User: The target is apoptosis-associated speck-like protein containing a CARD, isoform X1, from Iguania, and the binder is a 79-residue minibinder.
Target sequence: MAMARTVRDRLLEALDDLTEGELQRFKAKLRDFPVPEGYSHIPRGRLEKAGPVALADLLFQFYTEAKAPQMAAGVLEAIGCKPQAERLLLGATRNDACSKAPLPFMSASAVGNRMQATVPREQHFIDRHREALIQRTATVEGILDMLYGTILDDEQYQAISAKTTSQEKMRELYKLVPSWNRDCKDRLYKAIKMKNKFLIDDLEGQP
Starting binder sequence, the first parent: SNYMLEKLIEIVEKALKEGNFEEKKDEIIEMIRKIVRESDDSEENAFLYILFFFLEDGDEEGVKWALKELKKVLKRRQQ

Co-folded model of the target and the binder:
């Protein structure tokens, strides 16, 4: 179940998405991966025995909520699991200051990345709030620029950009969204949030 | 490649010392993006992503650590 938005749940989802071989490489790389000052390496005996749940627990125990996702993403990147690393980090930057995050490059989506919503039971945030996002999203050109070259090809970018109003651009963009996997939807969410933080905060109902 | 990484480290260190990271943020992000796109070094890229997200989180300890690790990458390569 991917409903929980905790850092722990995101980390577990990333680790569960690894093949057995990838999990073994993750543990081996984590064993020797540099640690921040004031932190300790996880003991080898505990790493060797850990399944995904125990491994997530160890990461939080040794690196805390503040550094565990970054450490895990760095190890995932180092072993070539780029989709899992990017997905983990997209959720870690909630309510960040307005800045353009580095957009993900095209990653080999055939390696270890699973579309968990082939029979969706829960809608993604951008699907749940489709109408609000179409009507209220500002700076849509900036959002399109962030998606260009990764999610949007040149033809798609030009077709959307040719629309006159922000609402028309968003509506055109949303014609593509039903075909997107979760990673693409996460990237759109982040792009909208970077340009429309208050809108996203309002829709999330944060206290 | 080594030049861009050296320049990035210098700019981030200066921004930390002067406390003007927000003014340099867009420049720093663009440099990280360029290096990551052009580099085949998975360890360098790992620490560049780590650096980026610690910068976005405002985690000065994390930033300093990521810079230290990137300096080790430069030393390993030797010019």
């Amino acid at each position: 179940m991917a409903m929980a938005r905790t850092v722990r749940d995101r980390l577990l989802e990333a680790l569960d998405d690894l093949t057995e071989g990838e999990l073994q490489r993750f543990k081996a790389k984590l064993r020797d991966f540099p640690v921040p000052e004031g932190y300790s390496h996880i003991p080898r005996g505990r790493l060797e025995k850990a399944g995904p749940v125990a491994l997530a627990d160890l990461l939080f125990q040794f690196y805390t909520e503040a550094k565990a996702p970054q450490m895990a993403a760095g190890v995932l990147e180092a072993i070539g699991c780029k989709p899992q690393a990017e997905r983990l980090l997209l959720g870690a930057t909630r309510n960040d200051a307005c800045s353009k995050a580095p957009l993900p490059f095209m990653s080999a989506s055939a390696v270890g990345n699973r579309m968990q919503a082939t029979v969706p039971r829960e809608q993604h945030f951008i699907d749940r709030h489709r109408e609000a996002l179409i009507q209220r999203t500002a700076t849509v050109e900036g959002i399109l620029d962030m998606l260009y070259g990764t999610i949007l090809d040149d033809e798609q970018y030009q077709a959307i950009s040719a629309k006159t109003t922000s609402q028309e651009k968003m509506r055109e963009l949303y014609k593509l969204v039903p075909s997107w996997n979760r990673d693409c939807k996460d990237r759109l969410y982040k792009a909208i949030k970077m340009k429309n933080k208050f809108l996203i905060d309002d829709l999330e109902g944060q206290p | 490649s080594n030049y861009m990484l050296e320049k990035l480290i210098e700019i981030v260190e200066k921004a930390l010392k002067e406390g003007n990271f927000e003014e340099k943020k867009d420049e720093i992000i663009e440099m990280i993006r360029k290096i990551v796109r052009e580099s085949d070094d998975s360890e360098e890229n790992a620490f560049l992503y780590i650096l980026f997200f610690f910068l976005e989180d405002g985690d000065e300890e994390g930033v300093k650590w990521a810079l230290k690790e990137l300096k080790k990458v430069l030393k390993r390569r030797q010019q």
Every structure and every outcome discussed here is computed; nothing has been measured at the bench. The first trial is Phe47→Arg. In the parent, the binder's Phe47, on helix 3, sits against the target's Phe33 and Pro34. Does this substitution confer improved recognition of the target?

Reply: No, recognition is predicted to worsen, so the parent stays. The model does not place Arg47 reliably, so its new contacts can't be read. A likely reason is that a charged side chain is a poor replacement for an aromatic one beside Phe33 and Pro34, which offer it a nonpolar surface.

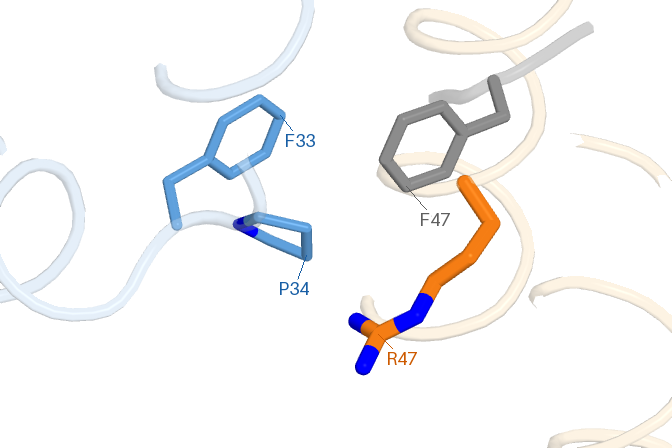
Phe47→Arg on the binder, with the old side chain in gray, the new one in orange and the target's Phe33 and Pro34 in blue. The close-ups each come from a single predicted structure, whose polar contacts are dashed; the discussion ignores those that don't recur across predictions.

User: The next trial combines Lys25→Arg, Phe52→Asp and Glu56→Gln. Lys25 is on helix 2 and has no lasting contact with the target. Phe52, on helix 3, has none either, while Glu56 on the same helix only grazes the target's Thr93 and Lys100. Is predicted binding tightened or loosened?

Reply: Seemingly neither, in the prediction, and the parent is kept. None of the three new side chains is placed with confidence, so the contacts can't say whether the substitutions are each harmless or offset one another. What can be said is that the old residues had little hold on the target to lose.

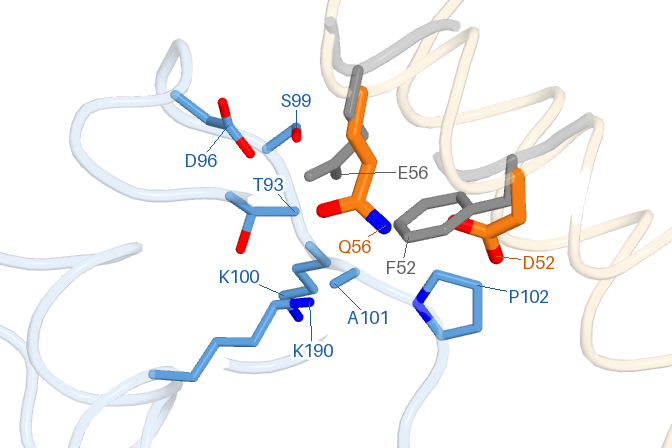
Glu56→Gln and Phe52→Asp, laid onto the parent's pose, with the target's Thr93, Asp96, Ser99, Lys100, Ala101, Pro102 and Lys190.

User: Now Lys25→Arg alone, at that same helix 2 position without a steady partner. In the computational model, does it tighten or loosen the complex?

Reply: Neither; the modelled complex is about as good as before, and the parent is unchanged. The pose shifts, and Arg25 comes close to the target's Arg121, which carries the same positive charge. That is not an attractive pairing, but lysine was positive too, so the substitution probably changes little in charge terms.

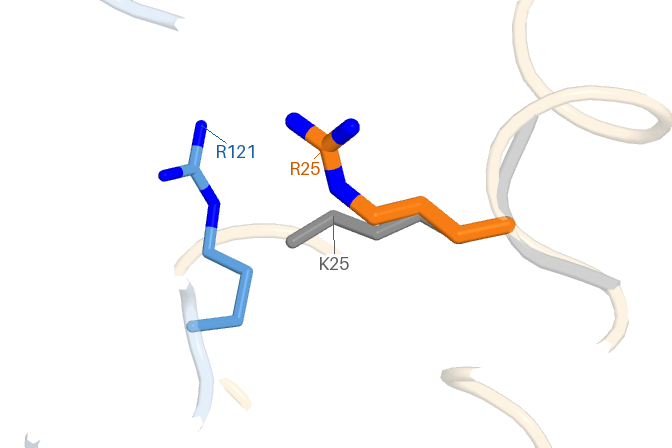
Lys25→Arg, with the old binder laid onto the new pose and the target's Arg121 shown.

User: The next trial pairs Val36→Phe with Phe54→Ala. Val36, on helix 2, makes no steady contact. Phe54, on helix 3, lies over the target's Lys67 and Gln70. Does the pair confer improved recognition?

Reply: No; recognition is predicted to be unaffected, and the parent stays. Phe36 gains contact with the target's Glu77 and Phe105, while Ala54 keeps only a light touch on Gln70. As the pose shifts, the binder's Asp57 loses its hydrogen bond to Gln70, and its Trp65 loses the one to the backbone of Val35. New aromatic contact in one place may be paying for lost contact in another, but the two substitutions were not separated.

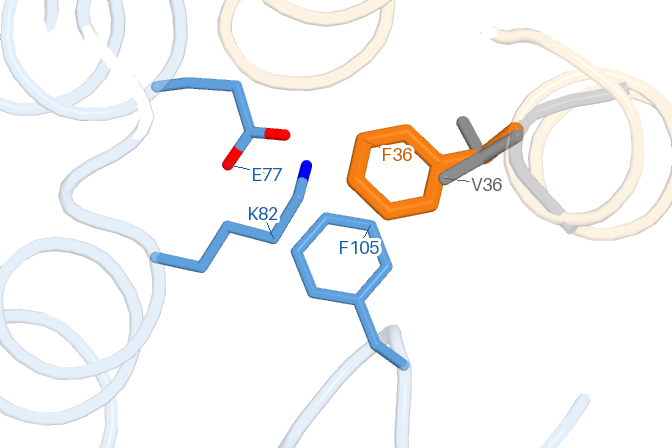
Val36→Phe, with the old binder laid onto the new pose and the target's Glu77, Lys82 and Phe105.

User: Next is Glu43→Tyr. Glu43 is on helix 3 and has no steady partner on the target. With this substitution, is binding tightened or loosened?

Reply: Seemingly neither, by prediction, so the parent is retained. Tyr43 does reach the target's Pro34, and the shifted pose also brings the binder's Tyr49 against Ala85. These added contacts bring no predicted gain, and the model doesn't show why. An extra contact is not automatically a better interface.

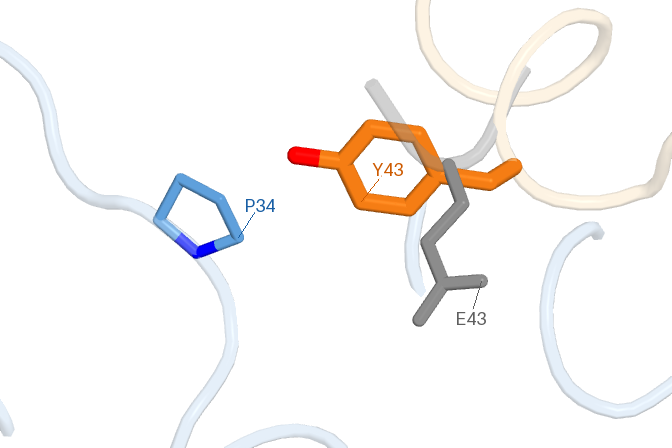
Glu43→Tyr beside the target's Pro34.

User: The next trial joins Phe53→Met and Glu61→Ser. Phe53, on helix 3, packs against the target's Leu89 and Thr93. Glu61, on helix 4, lightly touches Lys67. Do they tighten or loosen the modelled complex?

Reply: They tighten it, and by a large margin in the prediction. The double variant becomes the new parent. Met53 now lies against the target's Pro69, Gln70, Ala73 and Leu89, a broader set of neighbors than Phe53 had. Ser61 still makes only light contact with Lys67. The pose shifts too, bringing the binder's Tyr49 onto Ala85 and Glu86 and its Phe52 onto Leu89. A long, nonpolar methionine plausibly suits this mostly nonpolar patch, but the trial can't divide the credit between the two substitutions.

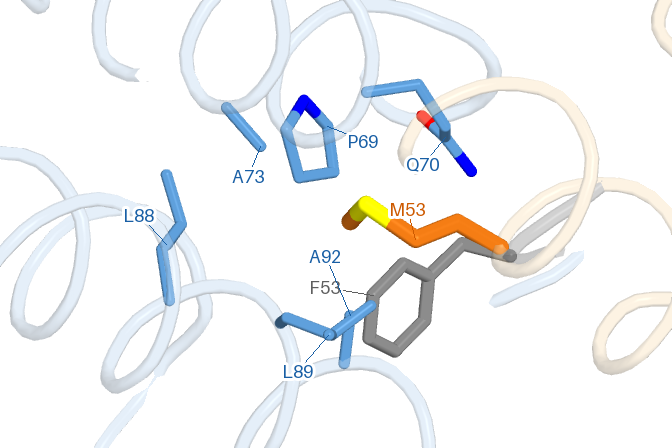
Phe53→Met, with the old binder laid onto the new pose and the target's Pro69, Gln70, Ala73, Leu88, Leu89 and Ala92.

User: In that new parent, Ala46 on helix 3 rests on the target's Gly74, Glu77 and Ala78. Does Ala46→Met confer improved recognition?

Reply: No, recognition is predicted to worsen greatly, and the parent stands. Met46 has no reliable placement. Methionine is nonpolar like alanine but much larger, so the likeliest problem is size: the small residue already sits directly against the target, perhaps with no room for a longer one.

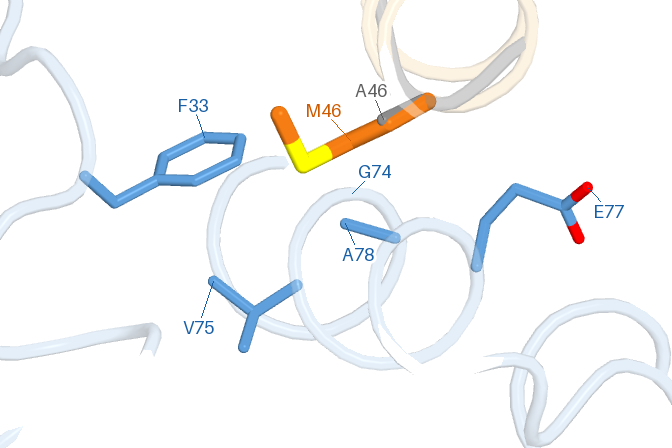
Ala46→Met, laid onto the parent's pose, with the target's Phe33, Gly74, Val75, Glu77 and Ala78.

User: Next, Trp65→Phe. Trp65, on helix 4, packs on the target's Pro34, Val35, Pro36 and Met71, and its side chain hydrogen-bonds to the backbone of Val35. Is binding tightened or loosened?

Reply: Tightened, by the look of the prediction, and plainly so. This variant becomes the parent. Phe65 keeps the packing on all four target residues but gives up the hydrogen bond, and the binder's Ile50 loses its contact with Gln70 as the pose shifts. The contact list alone doesn't explain a gain. It does suggest that nonpolar, aromatic packing matters more here than that hydrogen bond.

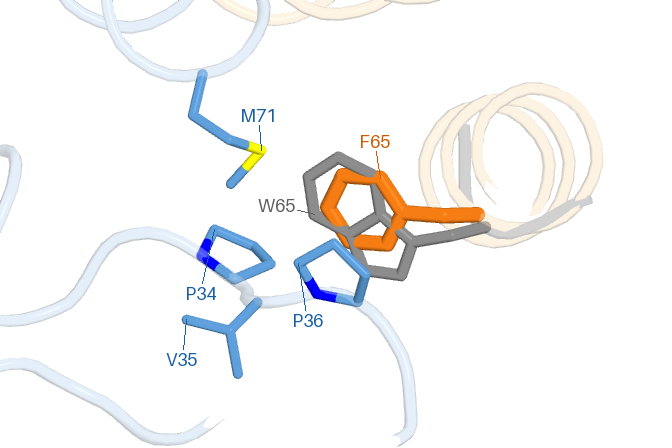
Trp65→Phe, with the old binder laid onto the new pose and the target's Pro34, Val35, Pro36 and Met71.

User: The next trial combines Phe54→Asn and Leu55→Met. Phe54 still covers the target's Lys67 and Gln70; Leu55, its neighbor on helix 3, has no steady contact with the target. Does the modelled complex tighten or loosen?

Reply: It loosens, and the predicted loss is large, so the parent is kept. Asn54 hydrogen-bonds to Lys67 and Gln70 in place of the aromatic packing, while Met55 still touches nothing steadily. Elsewhere, Met53 loses Ala73, Asp57 loses its hydrogen bond to Gln70, and Ser61 loses one to Lys67. The new polar contacts evidently don't make up for the wider disruption, though which substitution causes it is unresolved.

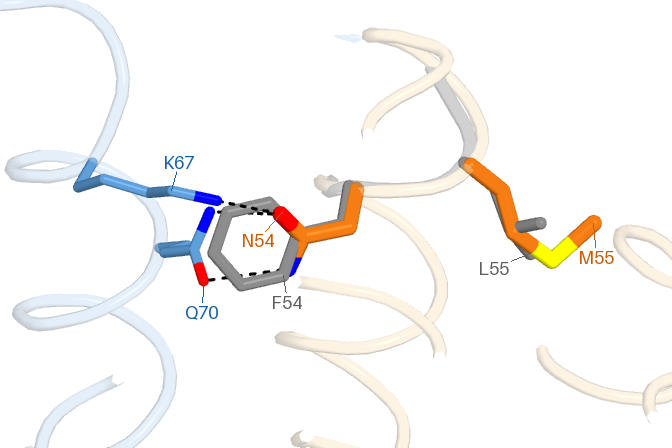
Phe54→Asn and Leu55→Met, with the old binder laid onto the new pose and the target's Lys67 and Gln70.

User: What about Leu55→Ser by itself, at that position without a target partner? Does it confer improved recognition?

Reply: Yes, recognition is predicted to improve, and the Ser55 variant becomes the parent. Ser55 makes no steady contact with the target either. The pose shifts, but the contacts don't account for the gain, so any effect is presumably indirect.

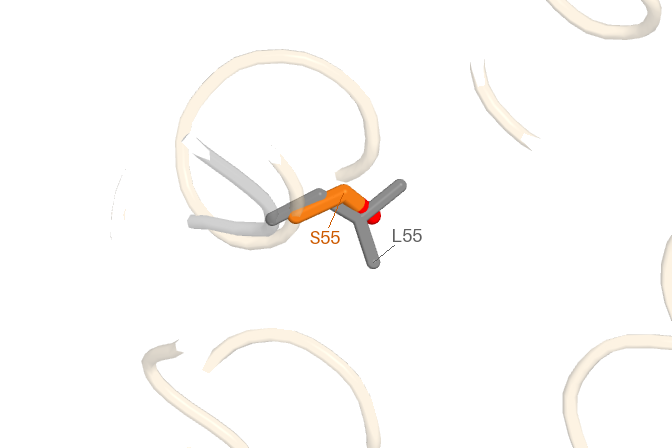
Leu55→Ser, with the old binder laid onto the new pose; no target residue lies close enough to be drawn.

User: Next come Ile32→Phe and Tyr49→Asn together. Ile32, on helix 2, packs on the target's Phe105. Tyr49, on helix 3, packs on Glu77, Ala85, Leu89 and Phe105 and hydrogen-bonds to Glu86. Is binding tightened or loosened?

Reply: Loosened, according to the prediction, and the parent remains. Phe32 has no steady contact, and Asn49 keeps only Leu89. One plausible factor is that asparagine, being small and polar, is a poor match for the nonpolar part of this surface. With Ile32 changed at the same time, the blame can't be assigned.

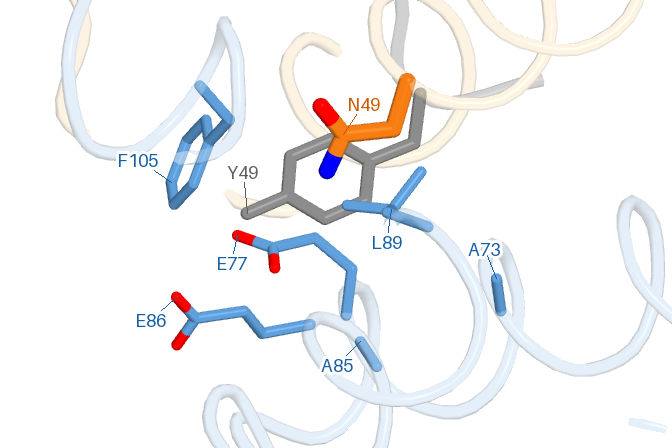
Tyr49→Asn, with the target's Ala73, Glu77, Ala85, Glu86, Leu89 and Phe105.

User: Then Ile29→Gln, on helix 2, where the isoleucine has no steady target contact. Does it tighten or loosen the modelled complex?

Reply: Neither; the prediction is about level, and the parent is not replaced. Gln29 also lacks a steady partner, even though the pose shifts. Swapping a nonpolar residue for a polar one probably matters little to the target where neither touches it.

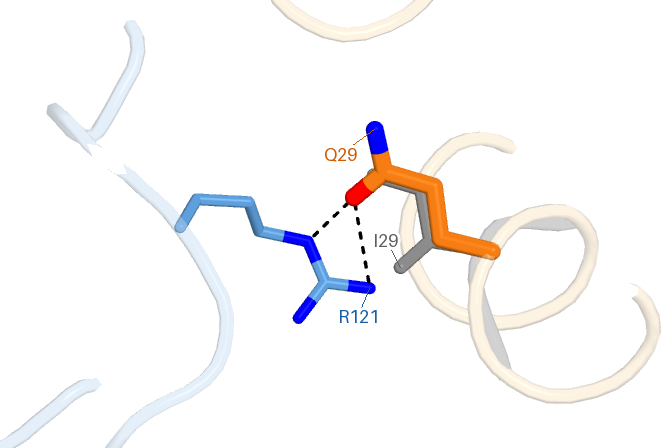
Ile29→Gln, with the old binder laid onto the new pose and the target's Arg121.

User: The next trial makes three substitutions: Phe54→Tyr, Asp59→Glu and Phe65→Gly. Phe54 packs on the target's Lys67 and Gln70, Asp59 in the loop forms a salt bridge with Lys67, and Phe65 packs on Pro34, Val35, Pro36 and Met71. Do they confer improved recognition?

Reply: No, recognition is predicted to worsen severely, and the parent holds. None of the three new residues is placed dependably. Glycine has no side chain with which to replace the packing of Phe65, which is a likely contributor, but the trial can't isolate it from the other two.

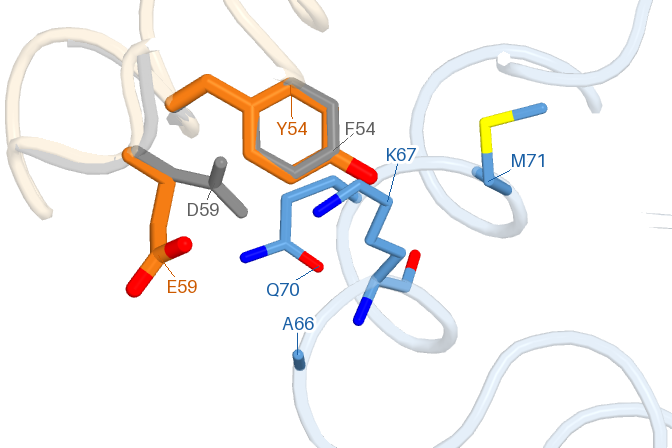
Phe54→Tyr and Asp59→Glu, laid onto the parent's pose, with the target's Ala66, Lys67, Gln70 and Met71.

User: Now Ile50→Arg with Phe65→Leu. Ile50, on helix 3, packs on the target's Phe33 and Gly74; Phe65 has the same four neighbors as before. Is binding tightened or loosened?

Reply: Loosened, and heavily, in the prediction; the parent is kept. Neither new side chain has a trustworthy position. Putting a positive charge where isoleucine met Phe33 is a probable cost. Leucine stays nonpolar but loses the aromatic ring, and its share of the damage is unknown.

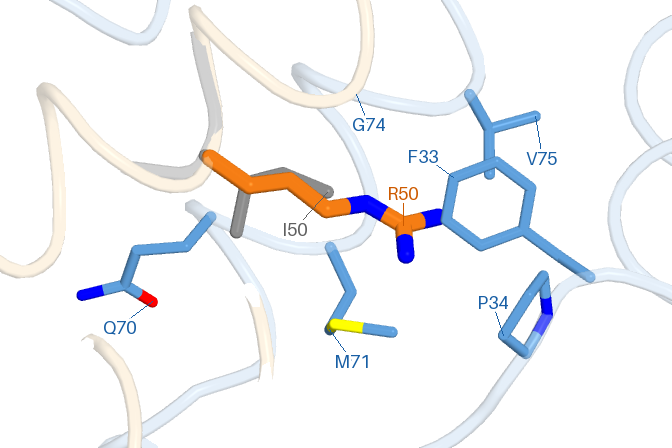
Ile50→Arg, laid onto the parent's pose, with the target's Phe33, Pro34, Gln70, Met71, Gly74 and Val75.

User: The next trial combines Lys25→Arg, Glu44→Leu and Tyr49→Ile. Lys25 and Glu44, on helices 2 and 3, have no steady target contacts. Tyr49 has the packing and the Glu86 hydrogen bond described earlier. Does the modelled complex tighten or loosen?

Reply: It tightens, by a plain margin in the prediction, and this variant becomes the parent. Arg25 and Leu44 still have no steady contact, and Ile49 keeps only Glu77. Fewer contacts accompany a better prediction, so the contacts don't explain the gain, and no single substitution can claim it.

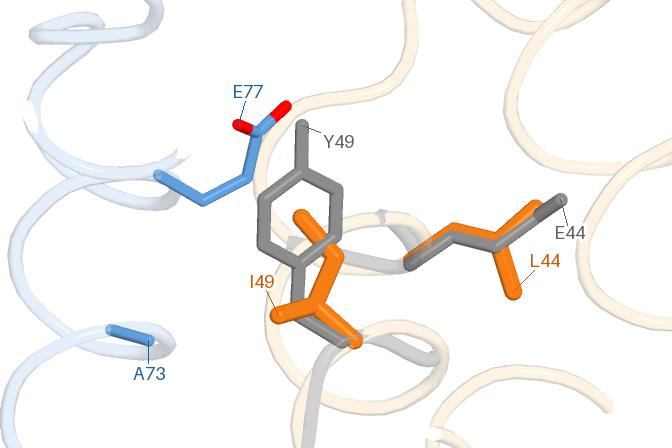
Tyr49→Ile and Glu44→Leu, with the old binder laid onto the new pose and the target's Ala73 and Glu77.

User: Which design is the overall best, and how does it compare with the start?

Reply: It is this last parent, predicted to be far better than the starting design. It carries Lys25→Arg, Glu44→Leu, Tyr49→Ile, Phe53→Met, Leu55→Ser, Glu61→Ser and Trp65→Phe.
Final binder sequence: SNYMLEKLIEIVEKALKEGNFEEKRDEIIEMIRKIVRESDDSELNAFLIILFMFSEDGDESGVKFALKELKKVLKRRQQ

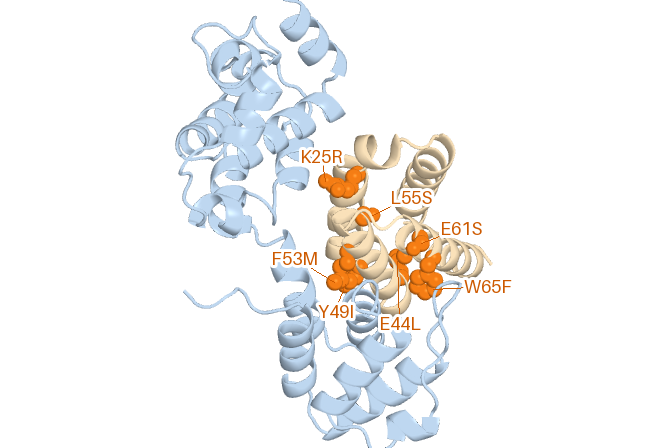
The whole final complex, with the target in pale blue, the binder in pale orange and the side chains that differ from the start as orange spheres.

User: So what does this target want from a binder?

Reply: The predictions favor a mostly nonpolar face on helices 3 and 4. Phe47 and Ile50 meet the target's Phe33, with Pro34 and Gly74 alongside. Keep them nonpolar: arginine at 47 is predicted to hurt, and arginine at 50 is suspect, though it was tried only with a change at 65. Position 46 favors small alanine against Gly74, Glu77 and Ala78; methionine there is strongly disfavored.

At position 65, an aromatic side chain suits Pro34, Val35, Pro36 and Met71, with phenylalanine favored over tryptophan. Glycine and leucine appear only in failing combinations, so the case against them is suggestive. Met53 fits the patch from Pro69 to Leu89 in the best design, but its benefit was never separated from that of Ser61, which hydrogen-bonds to Lys67 there.

Phe54 covers Lys67 and Gln70, and keeping it is the cautious choice. Alanine was tolerated alongside Val36→Phe, while asparagine and tyrosine came in combinations that fared much worse. Nearby, Asp57 hydrogen-bonds to Gln70 and Asp59 pairs its negative charge with Lys67; neither was tested alone. At 49, isoleucine belongs to a favored combination and asparagine to a disfavored one, so a nonpolar residue looks the safer choice.

Finally, don't judge a design by counting contacts. Tyr43 gained one without a predicted benefit, whereas Ser55 improved the prediction without touching the target steadily.